The target is pyridoxamine 5'-phosphate oxidase from Actinomycetes.

Target sequence: MTLPETVRRLVGAPHFAIVSTSNSDGRPQSSVVFVKCEDDGTIVFSTLRGRRKTRDLVRDSRLSLLVVSRVTGHYAEVRGRVEITADPGKELPVVMYQLYMGGQEPPPEPDADRVVVRIFPEHVNLFPPAKVGQSA

Starting antibody Fv, with VH and VL each numbered sequentially: VH: QVQLVQSGAEVKKPGASVKVSCKASGYDFTDFQIEWVRQAPRQGLEWMGEILLYFGAVRLNQKFKDRVTMTRDTSTSTVYMELSSLRSEDTAVYYCARPEEEISMGYWGQGTLVTVSS VL: DIVMTQTPLSLSVTPGQPASISCRSSQSLLLFGVDLDFYWYLHKPGQPPQLLIYEVFRRFSGVPDRFSGSGSGTDFTLKISRVEAEDVGVYYCMQFLYSPPTFGGGTKVEIK

Computed backbone of the complex, before any changes:
Amino acid sequence: MTLPETVRRLVGAPHFAIVSTSNSDGRPQSSVVFVKCEDDGTIVFSTLRGRRKTRDLVRDSRLSLLVVSRVTGHYAEVRGRVEITADPGKELPVVMYQLYMGGQEPPPEPDADRVVVRIFPEHVNLFPPAKVGQSA
Amino acid sequence: QVQLVQSGAEVKKPGASVKVSCKASGYDFTDFQIEWVRQAPRQGLEWMGEILLYFGAVRLNQKFKDRVTMTRDTSTSTVYMELSSLRSEDTAVYYCARPEEEISMGYWGQGTLVTVSS
Amino acid sequence: DIVMTQTPLSLSVTPGQPASISCRSSQSLLLFGVDLDFYWYLHKPGQPPQLLIYEVFRRFSGVPDRFSGSGSGTDFTLKISRVEAEDVGVYYCMQFLYSPPTFGGGTKVEIK
């Protein structure tokens, strides 16, 4: 789907996001990630292959992502499905450091098994609610 | 065009109250909070509080909690800040401000000078 | 309250020369390893304050590229690569992470 401009601003600002996944017994599990909105409307974050959120998403690729502005309290919830790909070069952490840390390099992680989680949005909730006729 | 237009200068005696207005235009009034910031002569900037206009919630600097009231009138798109029990150290320029999108205090009113003198 | 300490208190600068302003917070402004809620404002005589830099290093719309911000945690810097006459005023850092939001004491920039 095409993400509204409000969602792109919220997700594209250097905010941490809350991702929620389903654990093996169906209960929700939440954690904090840093995200990047891609030009194609997908949303990515870097994580470790062994993390709970990664294992949950391999089992059930559905997630919810919540971003709340620390300034205004405006928020967006994006629900969608993910694809997980290896990042052996650890390229996404470098991009994230540029976005959030003013161009600093990430610390070396020689033993880290990094993956890219790519979210394909399917549904968006906004607060304040989207206005009729408003362009994104 | 976003604008914040404040009420005119005021002269008050110690112990009185002052109510400063901030009229917003150029956007949906309840989408963003209004912040209040003051500057006393030869002093720095001081955050006083904010009113979240969608729900009407108010958050105040604890320094002013017992003396500041913030209200809104959505029919006129106007926010009010009332400071009571005025003292000479309350002489300042009082500003209202609003976020520019997700960036704090990007739009500012012109300021309202309040002078407290005996 | 978080104390924001600026140095120097004033600068007198020859036009075209650089200027550098430091701001130190009494507590780290890192949240989950990033600084997001740190700002620089300019207060020119006769005008309301204007935003220059948000999120430590991002220039606000319309701010010339001679202004740059840097820093992390407790130590932050605003640099002006070439001071112009229109840059005269008092510069304030501000943190918005902890309640109440607080400003630095200000740095007055003047032209020699």

Every verdict on binding here comes from a prediction, and the structures are likewise computed rather than measured.

## Candidate 1

How does the starting design respond to F to V at VH position 55 (CDR-H2) with F to N at VL position 57 (CDR-L2)?

Result: The candidate ranks worse. Originally, VH F55 rests against target F127 and VL F57 against target G102. Removing the rings may cost nonpolar contact, but the new complex cannot be modelled reliably, and neither mutation can be blamed alone.

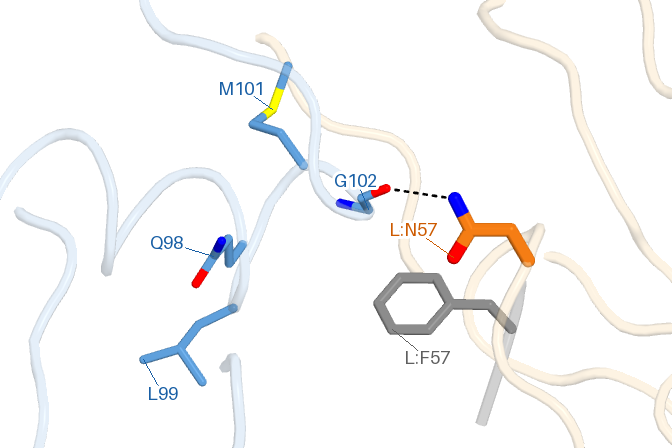
F to N at VL position 57, with the old side chain gray, the new one orange, and target Q98, L99, M101 and G102 blue. Throughout, dashed lines are the polar contacts of just the one model drawn; the description keeps to bonds found in a majority of the models.

## Candidate 2

What follows from F to Y at VH position 55 plus R to G at VL position 58 (CDR-L2)?

Result: The modelled interaction gets weaker. VH Y55 preserves the contact with target F127. VL R58 lies against target P14 and hydrogen-bonds to the backbone of target L99, whereas glycine makes no lasting contact. That loss is a plausible cause, though the pairing prevents certainty.

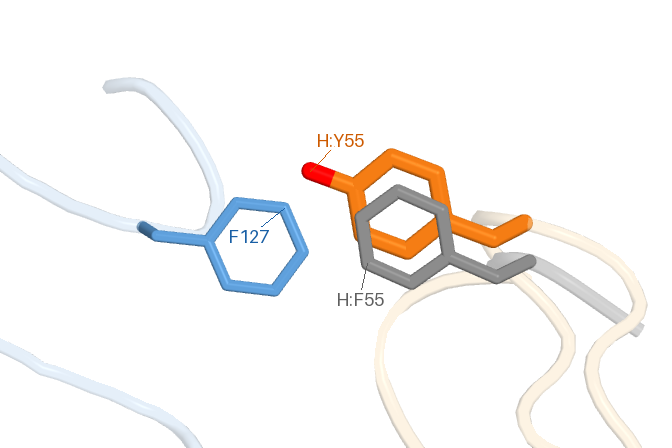
F to Y at VH position 55, with target F127.

## Candidate 3

What does D to Q at VH position 28 (CDR-H1) do?

Result: The ranking is about the same, and the starting design remains the current lead. Aspartate forms a salt bridge with target K131, while neutral glutamine only grazes target Q134. This bridge appears dispensable, perhaps because VH D31 also pairs with that lysine.

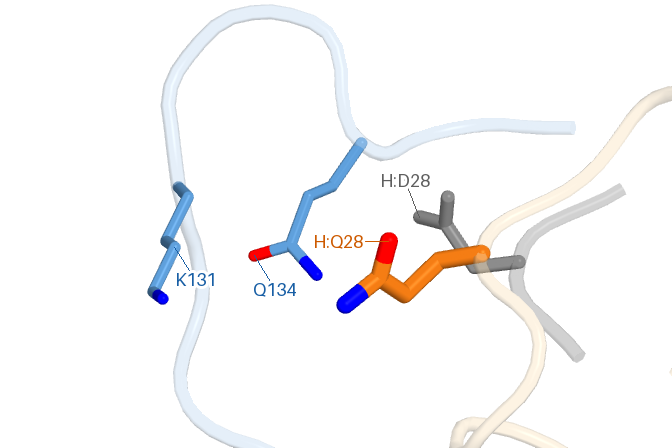
D to Q at VH position 28, with target K131 and Q134.

## Candidate 4

How does D to S at VL position 35 (CDR-L1) fare?

Result: It ranks better and becomes the current lead. Aspartate has no consistent partner, and serine just brushes target Y100. Elsewhere, VL V34 gains contact with target F16, VH E101 with target R9, and VH E102 with target H15, although VH E102 loses hydrogen bonds to target S69 and T72. Removing an unpaired charge may help the loop settle against a nonpolar surface.

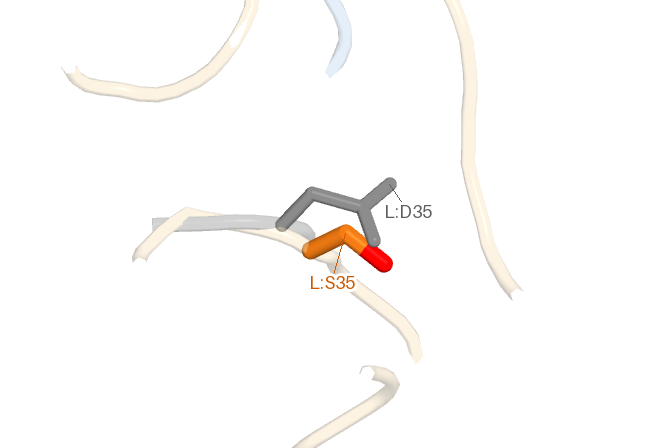
D to S at VL position 35, with no target residue near enough to draw.

## Candidate 5

What is the effect of P to L at VH position 99 (CDR-H3)?

Result: This candidate is expected to be a far weaker binder. Proline nestles against target V71 and T72, while the leucine variant has no dependable predicted placement. Both residues are nonpolar, so proline's compact shape or its restraint on the backbone probably matters.

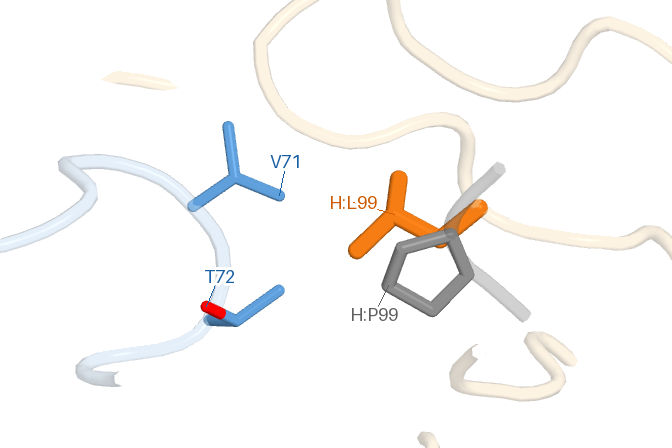
P to L at VH position 99, with target V71 and T72.

## Candidate 6

Where does F to Q at VH position 32 (CDR-H1) rank?

Result: It ranks worse than the current lead. The phenyl ring covers target T72 and H74, but glutamine only skims T72. A flexible polar side chain seems a poor substitute for that broad face, even though VH E102 regains its hydrogen bonds to target S69 and T72.

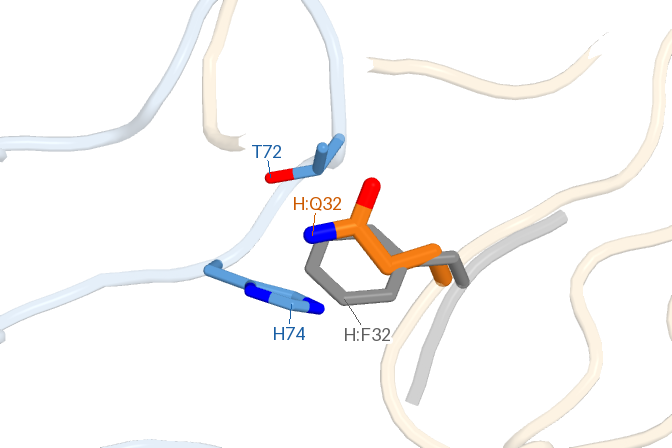
F to Q at VH position 32, with target T72 and H74.

## Candidate 7

What happens when CDR-H1 takes D to K at VH position 31 and F to T at VH position 32?

Result: A weaker binder is expected. VH K31 keeps the backbone hydrogen bond to target H74, meets target P128 and bonds to the backbone of target P129, but forfeits the salt bridge with target K131. VH T32 scarcely reaches target T72 and H74. Losing the ring fits candidate 6, so the charge reversal's own cost is unknown.

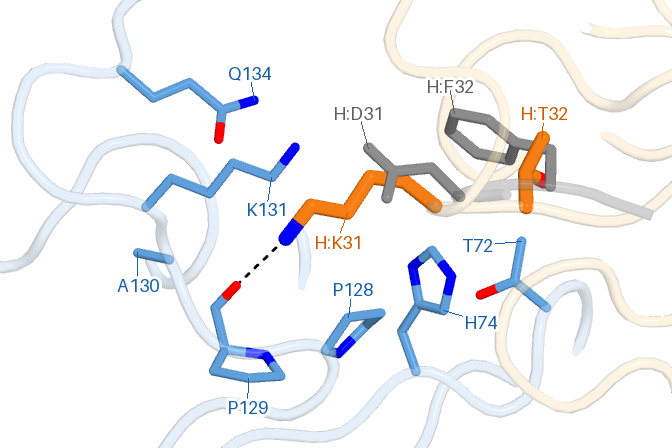
D to K at VH position 31 and F to T at VH position 32, with target residues including T72, H74, P128, P129 and K131.

## Candidate 8

How do D to E at VH position 28 and E to N at VH position 102 (CDR-H3) fare together?

Result: The modelled interaction is essentially unchanged, so the current lead stays. VH E28 forms a salt bridge with target K131, which aspartate only contacts in the current lead. VH N102 trades a salt bridge with target R9 and packing against target L10 and H15 for hydrogen bonds to the target's R9 backbone and S69. VH E101 also loses its bridge to target R9 but gains target L10 and H74. These exchanges may cancel out.

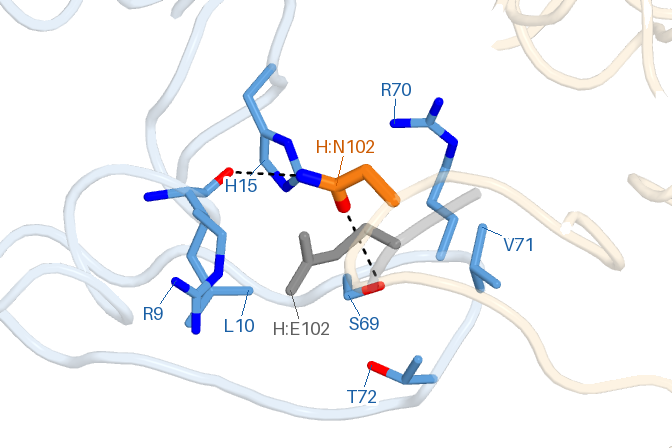
E to N at VH position 102, with target residues including R9, L10, H15 and S69.

## Candidate 9

What comes of F to L at VH position 55 with P to T at VL position 101 (CDR-L3)?

Result: The modelled interaction gets stronger, and both mutations enter the current lead. VH L55 gives up the contact with target F127, and VL position 101 has no stable target contact before or after. Meanwhile, VH Y54 gains target P128, and VH E102 gains target A13 and a hydrogen bond to target H15. The mutated residues' own contacts do not explain the improvement, which may be indirect and cannot be credited to either alone.

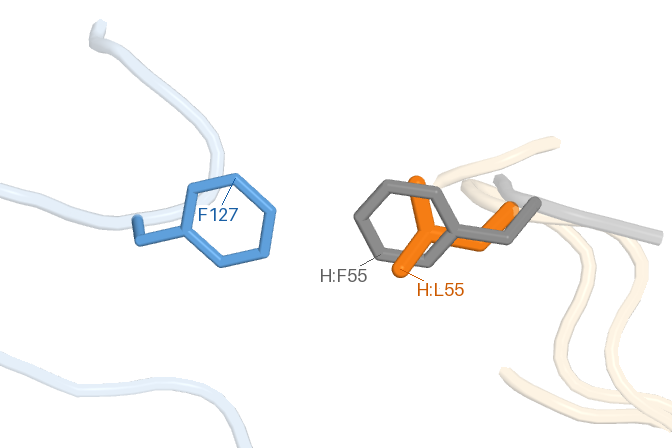
F to L at VH position 55, with target F127.

## Candidate 10

What happens when CDR-L1 takes G to L at VL position 33 and D to R at VL position 37?

Result: The pair ranks far worse. VL L33 makes fuller contact with target M101 than glycine does. VL R37 still touches target R70, but replaces a salt bridge with two neighboring positive charges. VL E55 and VL L36 also lose their hold on that arginine. Repulsion is a likely explanation, though replacing the flexible glycine may contribute.

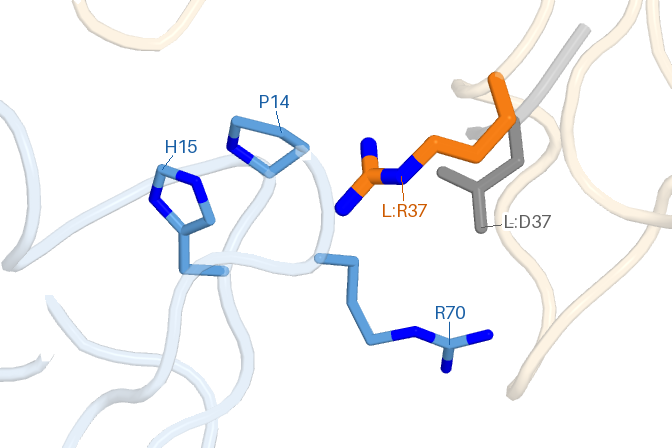
D to R at VL position 37, with target P14, H15 and R70.

## Candidate 11

How does F to A at VL position 32 (CDR-L1) compare with the current lead?

Result: Alanine gives a weaker modelled interaction. Phenylalanine spans target F16 and V32, while the methyl group reaches only F16, and VL E55 loses its salt bridge with target R70. This hydrophobic patch seems to favor a larger side chain.

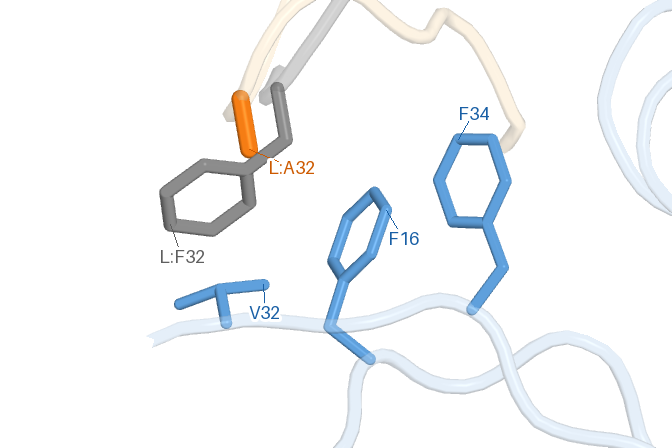
F to A at VL position 32, with target F16, V32 and F34.

## Candidate 12

What follows from L to I at VL position 31 and L to V at VL position 36, both in CDR-L1?

Result: The candidate ranks about level with the current lead and is not carried forward. VL I31 keeps target F16 and adds target R70. The shorter VL V36 retains target P14 and F16 but loses target R70 and Y100. Both positions stay hydrophobic, and their shifts may offset each other.

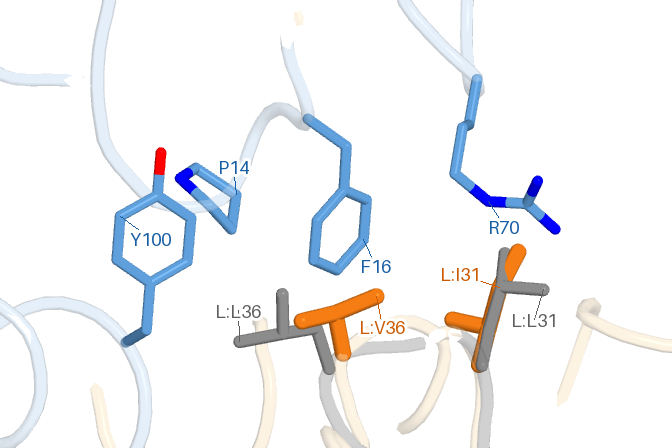
L to I at VL position 31 and L to V at VL position 36, with target P14, F16, R70 and Y100.

## Candidate 13

What does E to D at VL position 55 (CDR-L2) do?

Result: The candidate is expected to be a stronger binder and becomes the current lead. Aspartate keeps the salt bridge with target R70 and drops glutamate's contact with target P14. The shorter side chain may hold its charge in place at less cost in flexibility, although the contacts alone do not explain the gain.

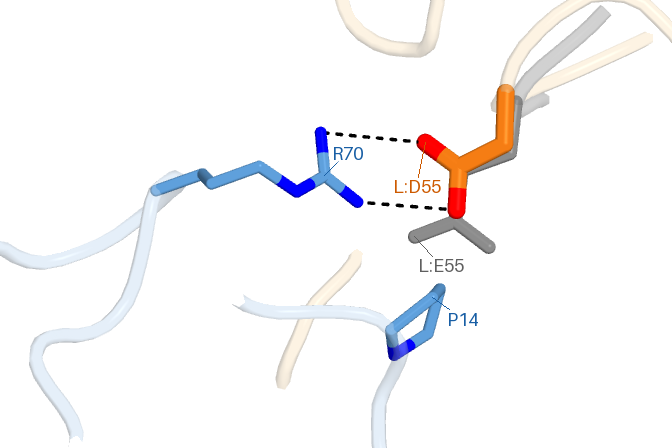
E to D at VL position 55, with target P14 and R70.

## Candidate 14

Where does S to G at VH position 104 (CDR-H3) rank?

Result: It ranks far worse. Both residues make only glancing contact with target V71, which leaves the drop unexplained locally. Despite some gains in CDR-H1, VH P99 loses target T72 and VH Y54 loses target P128 and P129. Glycine may loosen CDR-H3 and shift the surrounding interface.

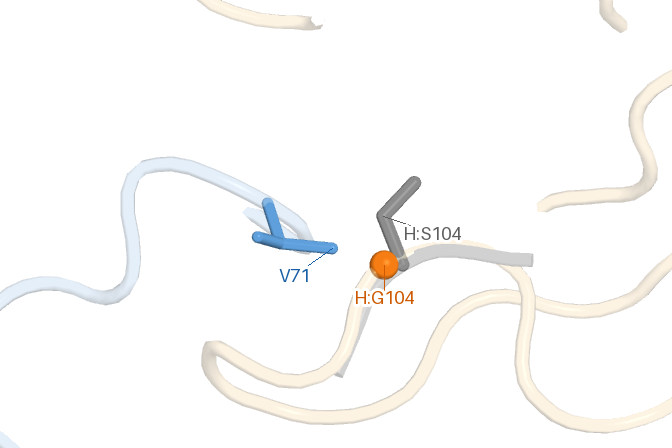
S to G at VH position 104, with target V71.

## The overall picture

Candidate 13 is the best design and ranks far better than the start. It carries F to L at VH position 55, D to S at VL position 35, E to D at VL position 55 and P to T at VL position 101, and its interface is predicted with confidence.

Final sequence: VH: QVQLVQSGAEVKKPGASVKVSCKASGYDFTDFQIEWVRQAPRQGLEWMGEILLYLGAVRLNQKFKDRVTMTRDTSTSTVYMELSSLRSEDTAVYYCARPEEEISMGYWGQGTLVTVSS VL: DIVMTQTPLSLSVTPGQPASISCRSSQSLLLFGVSLDFYWYLHKPGQPPQLLIYDVFRRFSGVPDRFSGSGSGTDFTLKISRVEAEDVGVYYCMQFLYSPTTFGGGTKVEIK

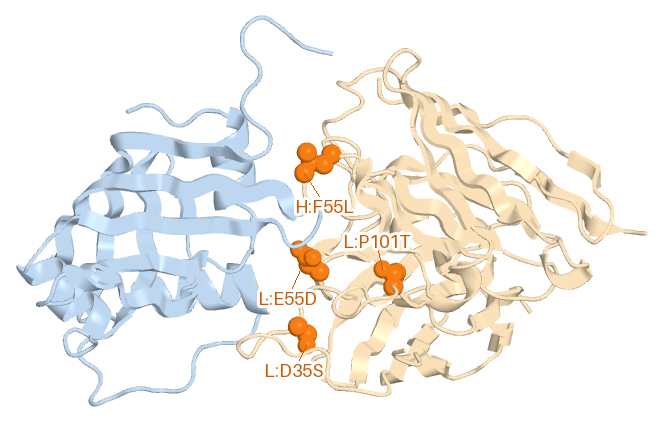
The final complex, with the target pale blue, the binder pale orange and side chains that differ from the start as orange spheres.

On VL, the predictions favor aspartates at positions 37 and 55 facing target R70, and hydrophobic residues at positions 31, 32, 34 and 36 around target F16, with a large ring at 32. They prefer serine to an unpaired aspartate at VL position 35. VL F57 and R58, along the target's L99 to G102 stretch, seem worth keeping, though each is tested only in a pair.

On VH, they favor P99 against target V71 and T72, an aromatic F32 over target T72, and serine at position 104. VH positions 28 and 102 appear to accept other polar residues, and VH position 55 needs no ring, at least alongside VL T101. The changes to avoid are a positive charge facing target R70, loss of the ring at position 32 of either binder chain, and mutations likely to reshape CDR-H3, such as leucine at VH position 99 or glycine at VH position 104.